Q: The target is a bacterial putative pre-16S rRNA nuclease: MTWRRRWLAIDLGDRRVGLAVSDPAGMIASPAGFVERRAGKRPPLTALLAKATELEAEGFIVGLPLDQQGEDTPRAEEARRLAQELTTRTGLPAELVDERFTTAAALRAVQAMEGTTRDRKGDVDALAATILLQHALRSMELRTDTAHGPEARNE

The starting minibinder is: QSLEERLWYLQVIREQFAEDVEEKKPKSPEAARKAGEEAKELMDYAMENNMDVEEVEMRMFDIEDKYLN

Co-folded model of the target and the binder:
């Protein structure tokens, strides 16, 4: 199963980038904190690369915040560019995961609407990333399980 | 973090800065010169003092705020 690896999930926010990591077999998601980002700037690629090395990540999951119609938003385009940069710089796979099928986007939306600034350790950011990663791991497992026919083994 | 890793991270930062300069453009020819000088000084300082590469990246954004559109 080529998808089984230690994944680093990245959930882009306005001021923080939430992180989650899986075990080496890609089964259990755990929160991995956050990195700060400068509003209005590209995601902090170097900080993310350093975290990936520290956590021994073997692949990336990047949240893709599409709108309700499934169209790109500015943040989704940012996520696509980040995924490409991560793969280009590391040679590791980077998977974009549609956030509309997770509760991560809802969690972030509620946090933004309440206007709270009291998140001392970035727990909400890391939790959103964990939710995203759990969803991605489940989705990859289901695709692998249902794709094991000869026709699905294309090459 | 090995020296090879640090050099790689610093090169990534340098390349991203160069891309931002090309895309956003300096505010003026003088700003272009100052941005280049400050970026070089930051890179030299970071190497000589084992500055945290995450901090270098954030400092480079400070330089961009000063001098790029």
């Amino acid at each position: 199963m080529t998808w089984r690896r230690r994944w680093l999930a990245i959930d882009l926010g306005d001021r923080r980038v939430g992180l989650a990591v899986s075990d080496p077999a890609g089964m259990i998601a755990s929160p991995a904190g956050f990195v700060e980002r400068r509003a209005g700037k590209r995601p902090p690629l170097t900080a993310l690369l350093a975290k990936a090395t520290e956590l021994e990540a073997e692949g990336f999951i990047v949240g893709l915040p599409l709108d309700q119609q499934g169209e790109d938003t500015p943040r989704a385009e940012e996520a696509r560019r980040l995924a490409q940069e991560l793969t280009t710089r590391t040679g590791l796979p980077a998977e974009l995961v549609d956030e509309r099928f997770t509760t991560a986007a809802a969690l972030r939306a509620v946090q933004a609407m309440e206007g709270t600034t009291r998140d001392r350790k970035g727990d909400v950011d890391a939790l959103a990333a964990t939710i995203l990663l759990q969803h991605a791991l489940r989705s990859m497992e289901l695709r692998t399980d249902t794709a094991h026919g000869p026709e699905a083994r294309n090459e | 973090q090995s020296l090879e890793e640090r050099l790689w991270y610093l090169q990534v930062i340098r390349e991203q800065f160069a891309e931002d300069v090309e895309e956003k453009k300096p505010k003026s020819p003088e700003a272009a010169r100052k941005a280049g000088e400050e970026a070089k000084e930051l890179m030299d300082y970071a190497m000589e003092n084992n500055m945290d590469v995450e901090e270098v990246e954030m400092r480079m954004f400070d330089i961009e705020d000063k001098y790029l559109n």

Where do they meet?

A: The binder's first and third helices lie against a positively charged target loop carrying Arg38, Lys41 and Arg42, the helical stretch from Leu45 to Thr53, and nearby Arg89. All the structures here are modelled, and every verdict on binding is a prediction drawn from them, not a measurement.

Q: The first step is E4A/L7K/Y9L. What does it do?

A: Binder Tyr9 lies against target Thr46, Leu49 and Ala50 and hydrogen-bonds to Thr53; binder Glu4 and Leu7 make no lasting contact. The step is predicted to stabilize the complex, so this becomes the parent sequence, on which further substitutions are made. Leu9 keeps the packing without the hydrogen bond, and binder Glu5 now meets Thr53. Leucine may suit this largely nonpolar patch, though its effect is not isolated.

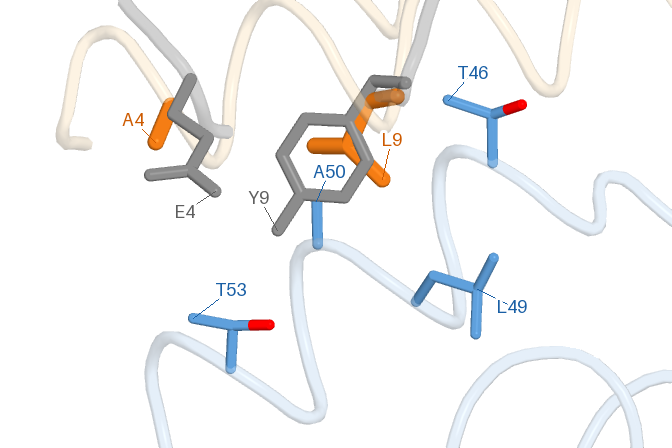
Y9L and E4A are shown with target Thr46, Leu49, Ala50 and Thr53, with old side chains gray, new ones orange and target residues blue. Dashes in these pictures mark polar contacts in a single prediction; the text follows the consensus of the predictions, so the two can differ.

Q: What about E5K/V53F/E57K?

A: Binder Glu5 touches target Thr53, and Val53 touches Thr46. Binder Glu57 rests on Pro44 and Thr46, hydrogen-bonding to the Thr46 side chain and the backbone of Leu45, Thr46 and Ala47. The combination is expected to hurt badly. No reliable binding position emerges. A carboxylate suits the exposed backbone NH groups at the start of a helix, and lysine probably cannot replace that cap.

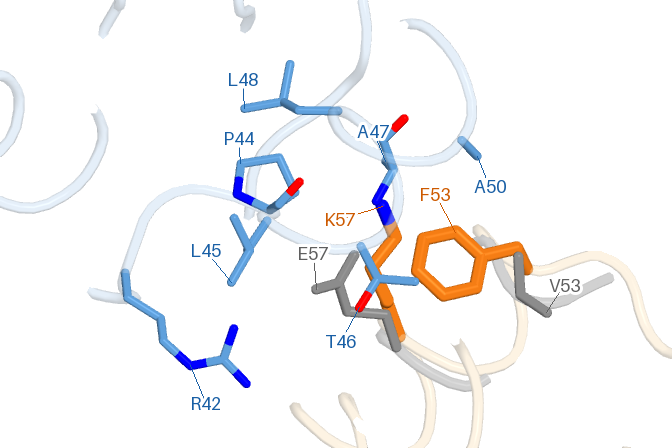
E57K and V53F are overlaid on the parent's pose near target Pro44, Thr46 and Ala47.

Q: And L9A/M58F?

A: Binder Leu9 covers target Thr46, Leu49 and Ala50, while the Met58 backbone hydrogen-bonds to target Arg38. This pair is predicted to destabilize the complex greatly. Phe58 reaches target Glu36, Arg37 and Arg38, but Ala9 only grazes Thr46, and binder Glu5 and Val12 lose contacts too. Lost packing along the first helix is a plausible cause.

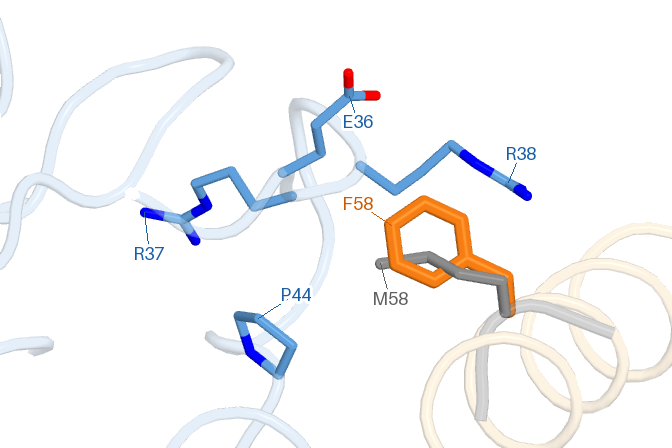
M58F is shown with target Glu36, Arg37 and Arg38.

Q: How does E5F/E54L/F61Y fare?

A: Binder Glu5 meets target Thr53, Glu54 meets Ala47, and Phe61 lies against Arg38, Lys41 and Arg42. These substitutions are expected to hurt. Phe5 adds Ala50, Leu54 keeps Ala47, and Tyr61 trades packing against Arg42 for a hydrogen bond to its backbone. The contacts offer no clear explanation.

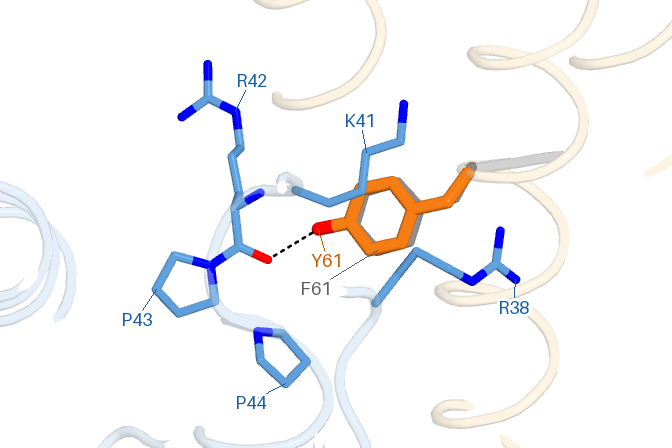
F61Y is shown with target Arg38, Lys41 and Arg42.

Q: What happens with E57M/D62E?

A: Binder Glu57 caps the target helix, and Asp62 forms a salt bridge with target Arg38. The step is predicted to destabilize the complex severely, and the binder cannot be placed with confidence. Glu62 keeps its charge, so the likelier cause is methionine's inability to reproduce the capping hydrogen bonds.

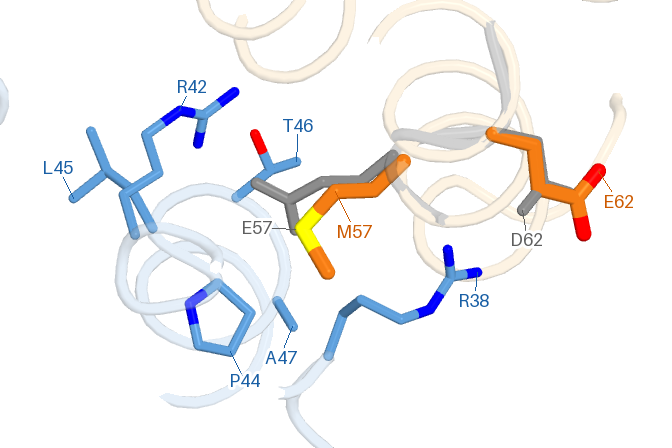
E57M and D62E are overlaid on the parent's pose near target Arg38, Leu45 and Thr46.

Q: And V12Q/F61I?

A: Binder Val12 sits among target Leu45, Leu49 and Arg89, and Phe61 lies along the target's charged loop. Predicted stability is about unchanged, and the parent sequence stays. Gln12 keeps Leu49 and hydrogen-bonds to Arg89, Ile61 keeps the loop contacts, and binder Glu64 gains a salt bridge to Arg42. Position 61 may not need a ring, although gains and losses could be cancelling.

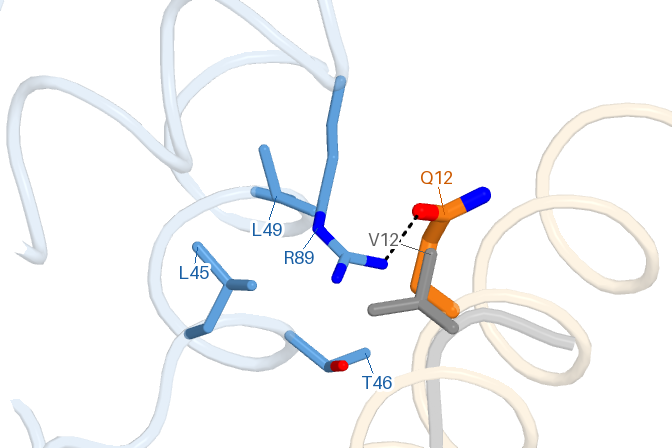
V12Q is shown with target Leu45, Leu49 and Arg89.

Q: What does Q1L/E57Y do?

A: Binder Gln1 only brushes target Ala50, whereas Glu57 supplies the cap. The pair is expected to hurt greatly, leaving no dependable arrangement. Tyrosine is bulky and uncharged, so it probably fits poorly where the carboxylate sits.

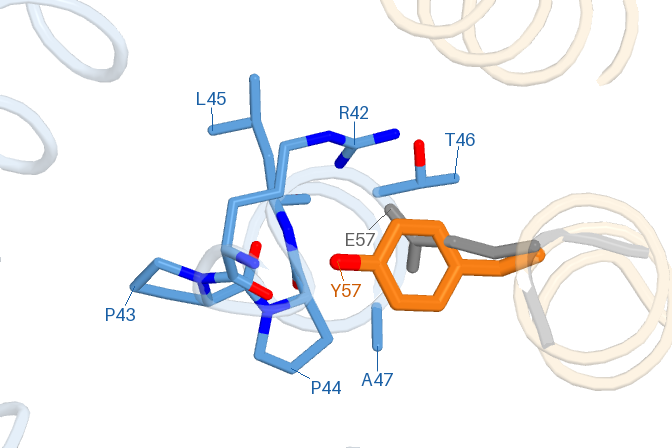
E57Y is overlaid on the parent's pose near target Pro44, Leu45 and Thr46.

Q: How about S2T/A18E?

A: Neither Ser2 nor Ala18 of the binder contacts the target consistently. The step is predicted to stabilize the complex, and both substitutions join the parent sequence. The new residues make no lasting contact either, so the interface does not explain the gain.

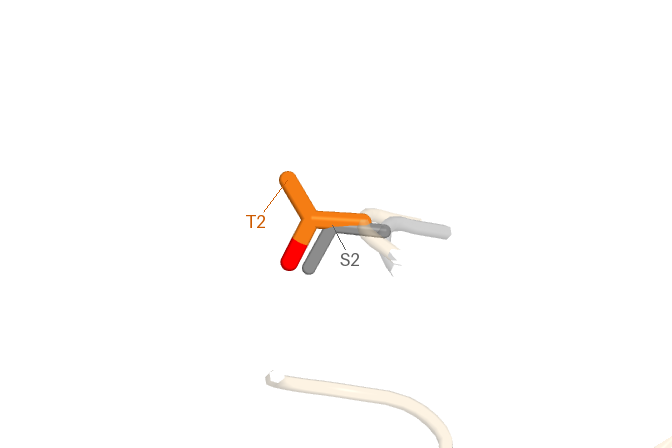
S2T is shown, with no target residue near enough to draw.

Q: What comes of I13A/E57R/D62N?

A: Binder Ile13 touches target Thr46, Glu57 caps that residue's helix, and Asp62 pairs with target Arg38. Together the changes are predicted to destabilize the complex sharply. The binding geometry becomes uncertain, plausibly because acids are removed and a positive charge is added beside an already positive loop.

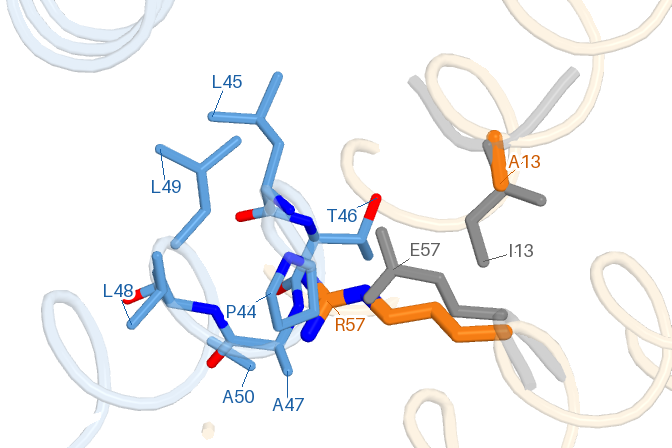
E57R and I13A are overlaid on the parent's pose near target Leu45, Thr46 and Ala47.

Q: And E54K/D62M?

A: Binder Glu54 rests on target Ala47, and Asp62 bridges to Arg38. This is expected to hurt substantially. Neither new residue holds a contact, binder Leu9 loses Ala50, and binder Glu57 loses its bonds to the Leu45 and Ala47 backbone. The surrounding acids may help keep the cap seated.

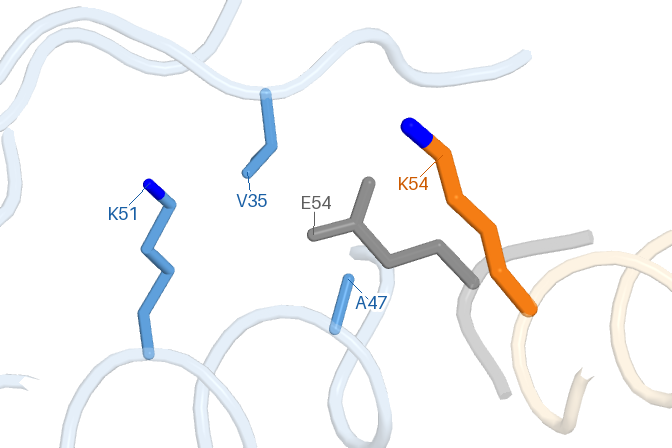
E54K is shown with target Val35, Ala47 and Lys51.

Q: What about I13L/E57A?

A: Binder Ile13 and the capping Glu57 both touch target Thr46. The pair is predicted to destabilize the complex heavily, with no trustworthy placement. Since I13L is conservative and alanine is unlikely to clash, simply losing the glutamate's interactions looks costly.

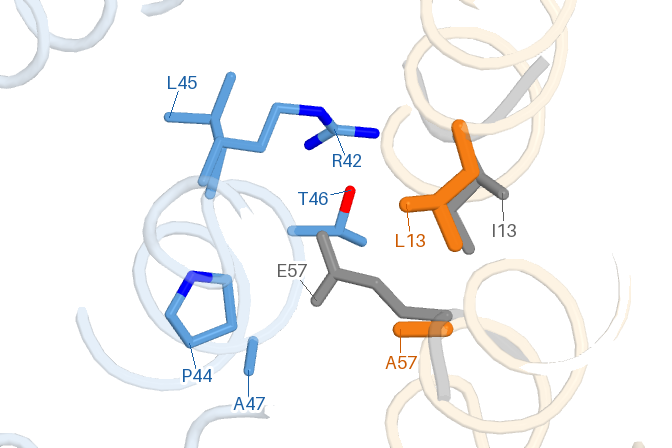
E57A and I13L are overlaid on the parent's pose near target Leu45, Thr46 and Ala47.

Q: How does L9A/E57W/E64Q turn out?

A: Binder Leu9 covers the patch around target Leu49, Glu57 forms the cap, and Glu64 skims target Lys41 and Arg42. These changes are expected to hurt severely. No clear docking results, perhaps because nonpolar packing and the cap are removed together.

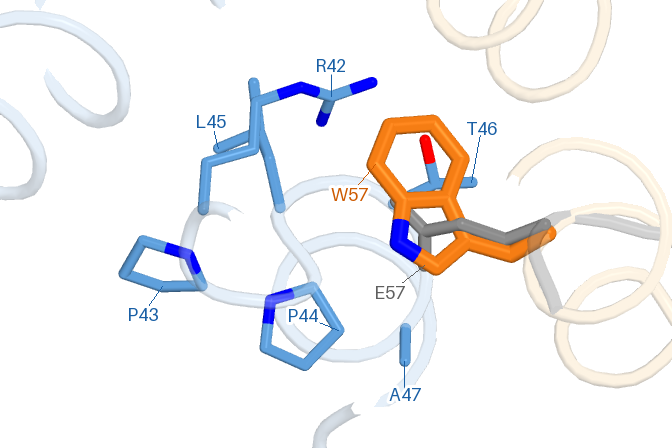
E57W is overlaid on the parent's pose near target Pro44, Leu45 and Thr46.

Q: And L9A/V12Y?

A: Binder Leu9 and Val12 share target Leu49, with Val12 also meeting Leu45 and Arg89. The step is predicted to destabilize the complex strongly. Ala9 hardly reaches Thr46, Tyr12 settles on Leu45 and Thr46, and binder Glu15 loses its salt bridge to Arg89. Extra bulk at position 12 apparently cannot make up for less at position 9.

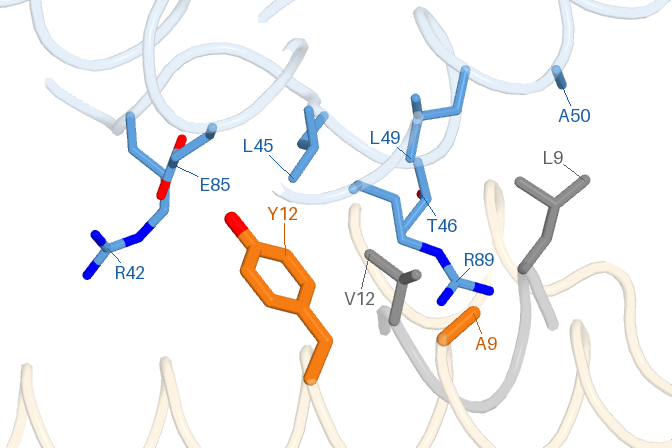
V12Y and L9A are shown with target Leu45, Thr46, Leu49 and Arg89.

Q: What does W8A/D65Q do?

A: Binder Trp8 lies against target Leu49 and Arg89, while Asp65 forms salt bridges with target Arg38 and Lys41. The pair is expected to hurt badly, and the binder's position is left unresolved. Losing the broad ring, the charge or both could be responsible.

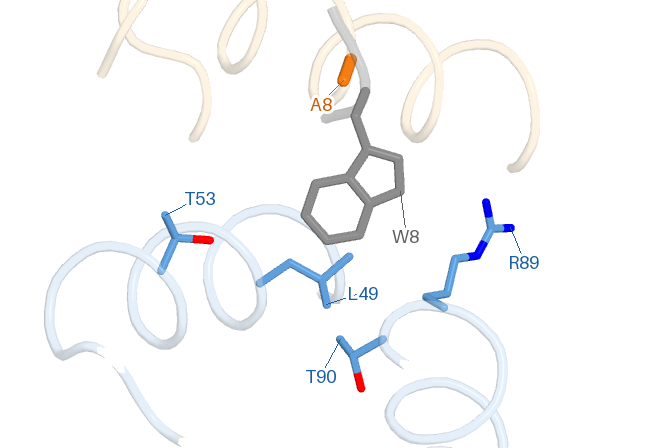
W8A is shown with target Leu49, Thr53, Arg89 and Thr90.

Q: How about L9V/E54G?

A: Binder Leu9 spans target Thr46, Leu49 and Ala50, and Glu54 touches Ala47. This is predicted to destabilize the complex greatly. Val9 retains only Thr46, and Gly54 scarcely meets Ala47. Valine seems too short for the patch, and glycine may also loosen the binder's third helix.

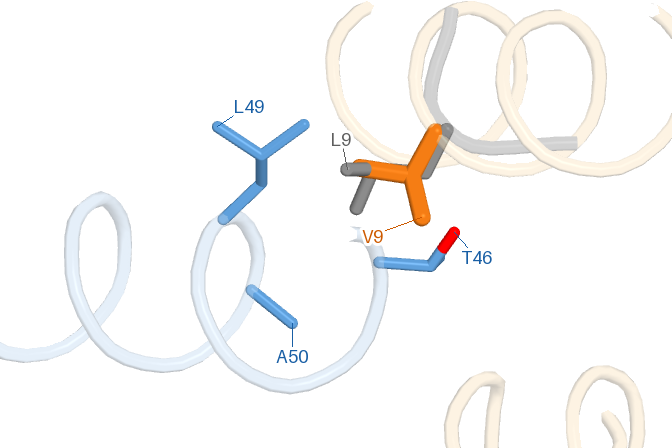
L9V is shown with target Thr46, Leu49 and Ala50.

Q: What happens with V12A/E15D?

A: Binder Val12 contacts target Leu45, Leu49 and Arg89, and Glu15 pairs with that arginine. The substitutions are expected to hurt a great deal. Asp15 preserves the salt bridge, but Ala12 loses both leucines, which suggests that the missing nonpolar contact is the cost.

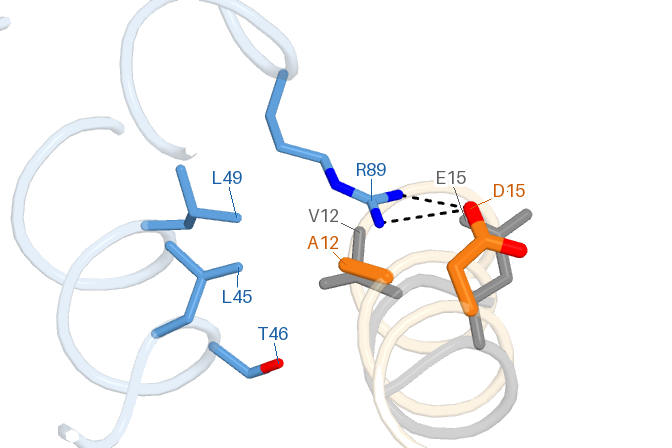
V12A and E15D are shown with target Leu45, Leu49 and Arg89.

Q: And E5Q/I13M?

A: Binder Glu5 touches target Thr53, and Ile13 touches Thr46. The step is expected to help, and it enters the parent sequence. Both new residues keep those partners, while binder Glu54 gains contact with target Val35 and a hydrogen bond to the Glu36 backbone. A small shift in seating may be the reason, but neither substitution can be credited alone.

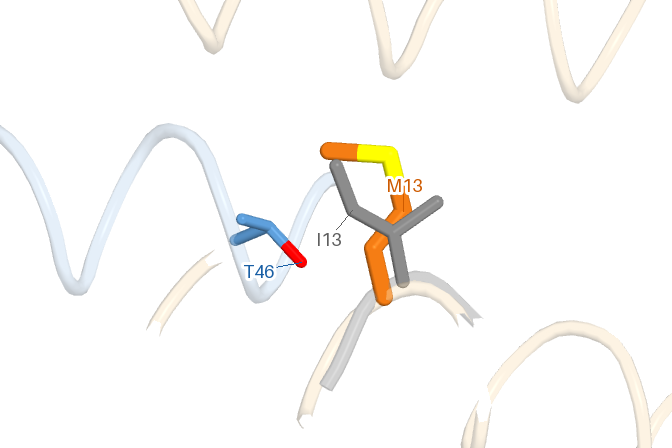
I13M is shown with target Thr46.

Q: What about E23R/E57R/F61N?

A: Binder Glu23 has no lasting contact, Phe61 lies along the target loop, and the capping Glu57 now also pairs with target Arg42. The combination is predicted to destabilize the complex severely. Arg23 stays unengaged, Arg57 touches only Ala47, and Asn61 keeps only Arg38, with a hydrogen bond. Losing the cap and much of the hold on Arg42 probably accounts for it.

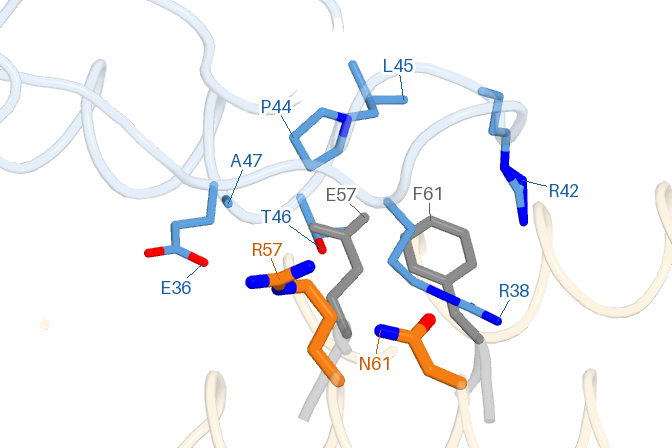
E57R and F61N are shown with target Arg38, Arg42, Thr46 and Ala47.

Q: Which design comes out best overall?

A: The one carrying S2T/E4A/E5Q/L7K/Y9L/I13M/A18E. Its interface is confidently modelled, and its complex is predicted to be far more stable than the starting one: QTLAQRKWLLQVMREQFEEDVEEKKPKSPEAARKAGEEAKELMDYAMENNMDVEEVEMRMFDIEDKYLN

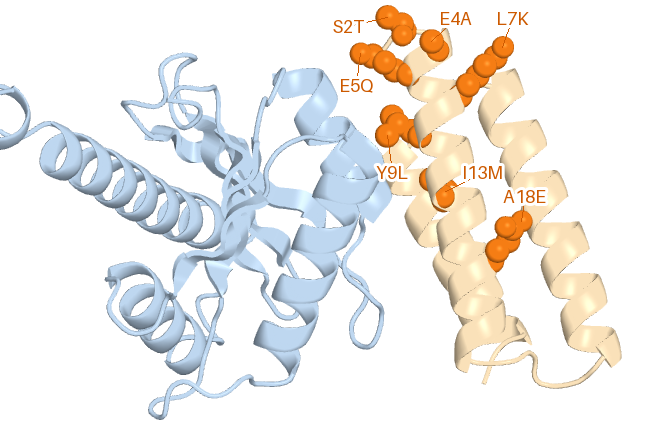
The whole final complex has the target in pale blue, the binder in pale orange and side chains that differ from the start as orange spheres.

Q: So what does this target want from a binder?

A: The predictions most consistently favor glutamate at binder position 57, capping the target helix at Leu45, Thr46 and Ala47. Every variant replacing it is expected to hurt greatly, though each also carries other substitutions.

On the binder's first helix, they favor nonpolar cover for target Leu45, Thr46 and Leu49, supplied by Trp8, Leu9, Val12 and Met13. Acids around this core match the target's positive charges: binder Glu15 faces Arg89, Asp20 faces Arg42, and Asp62 and Asp65 face Arg38. Binder position 61 suits a hydrophobic side chain lying along the charged loop, such as phenylalanine or perhaps isoleucine.

The predictions argue against giving up the cap, shrinking binder positions 8, 9 or 12 below these sizes, or replacing the acids at 54, 62 and 65 with neutral or positive side chains.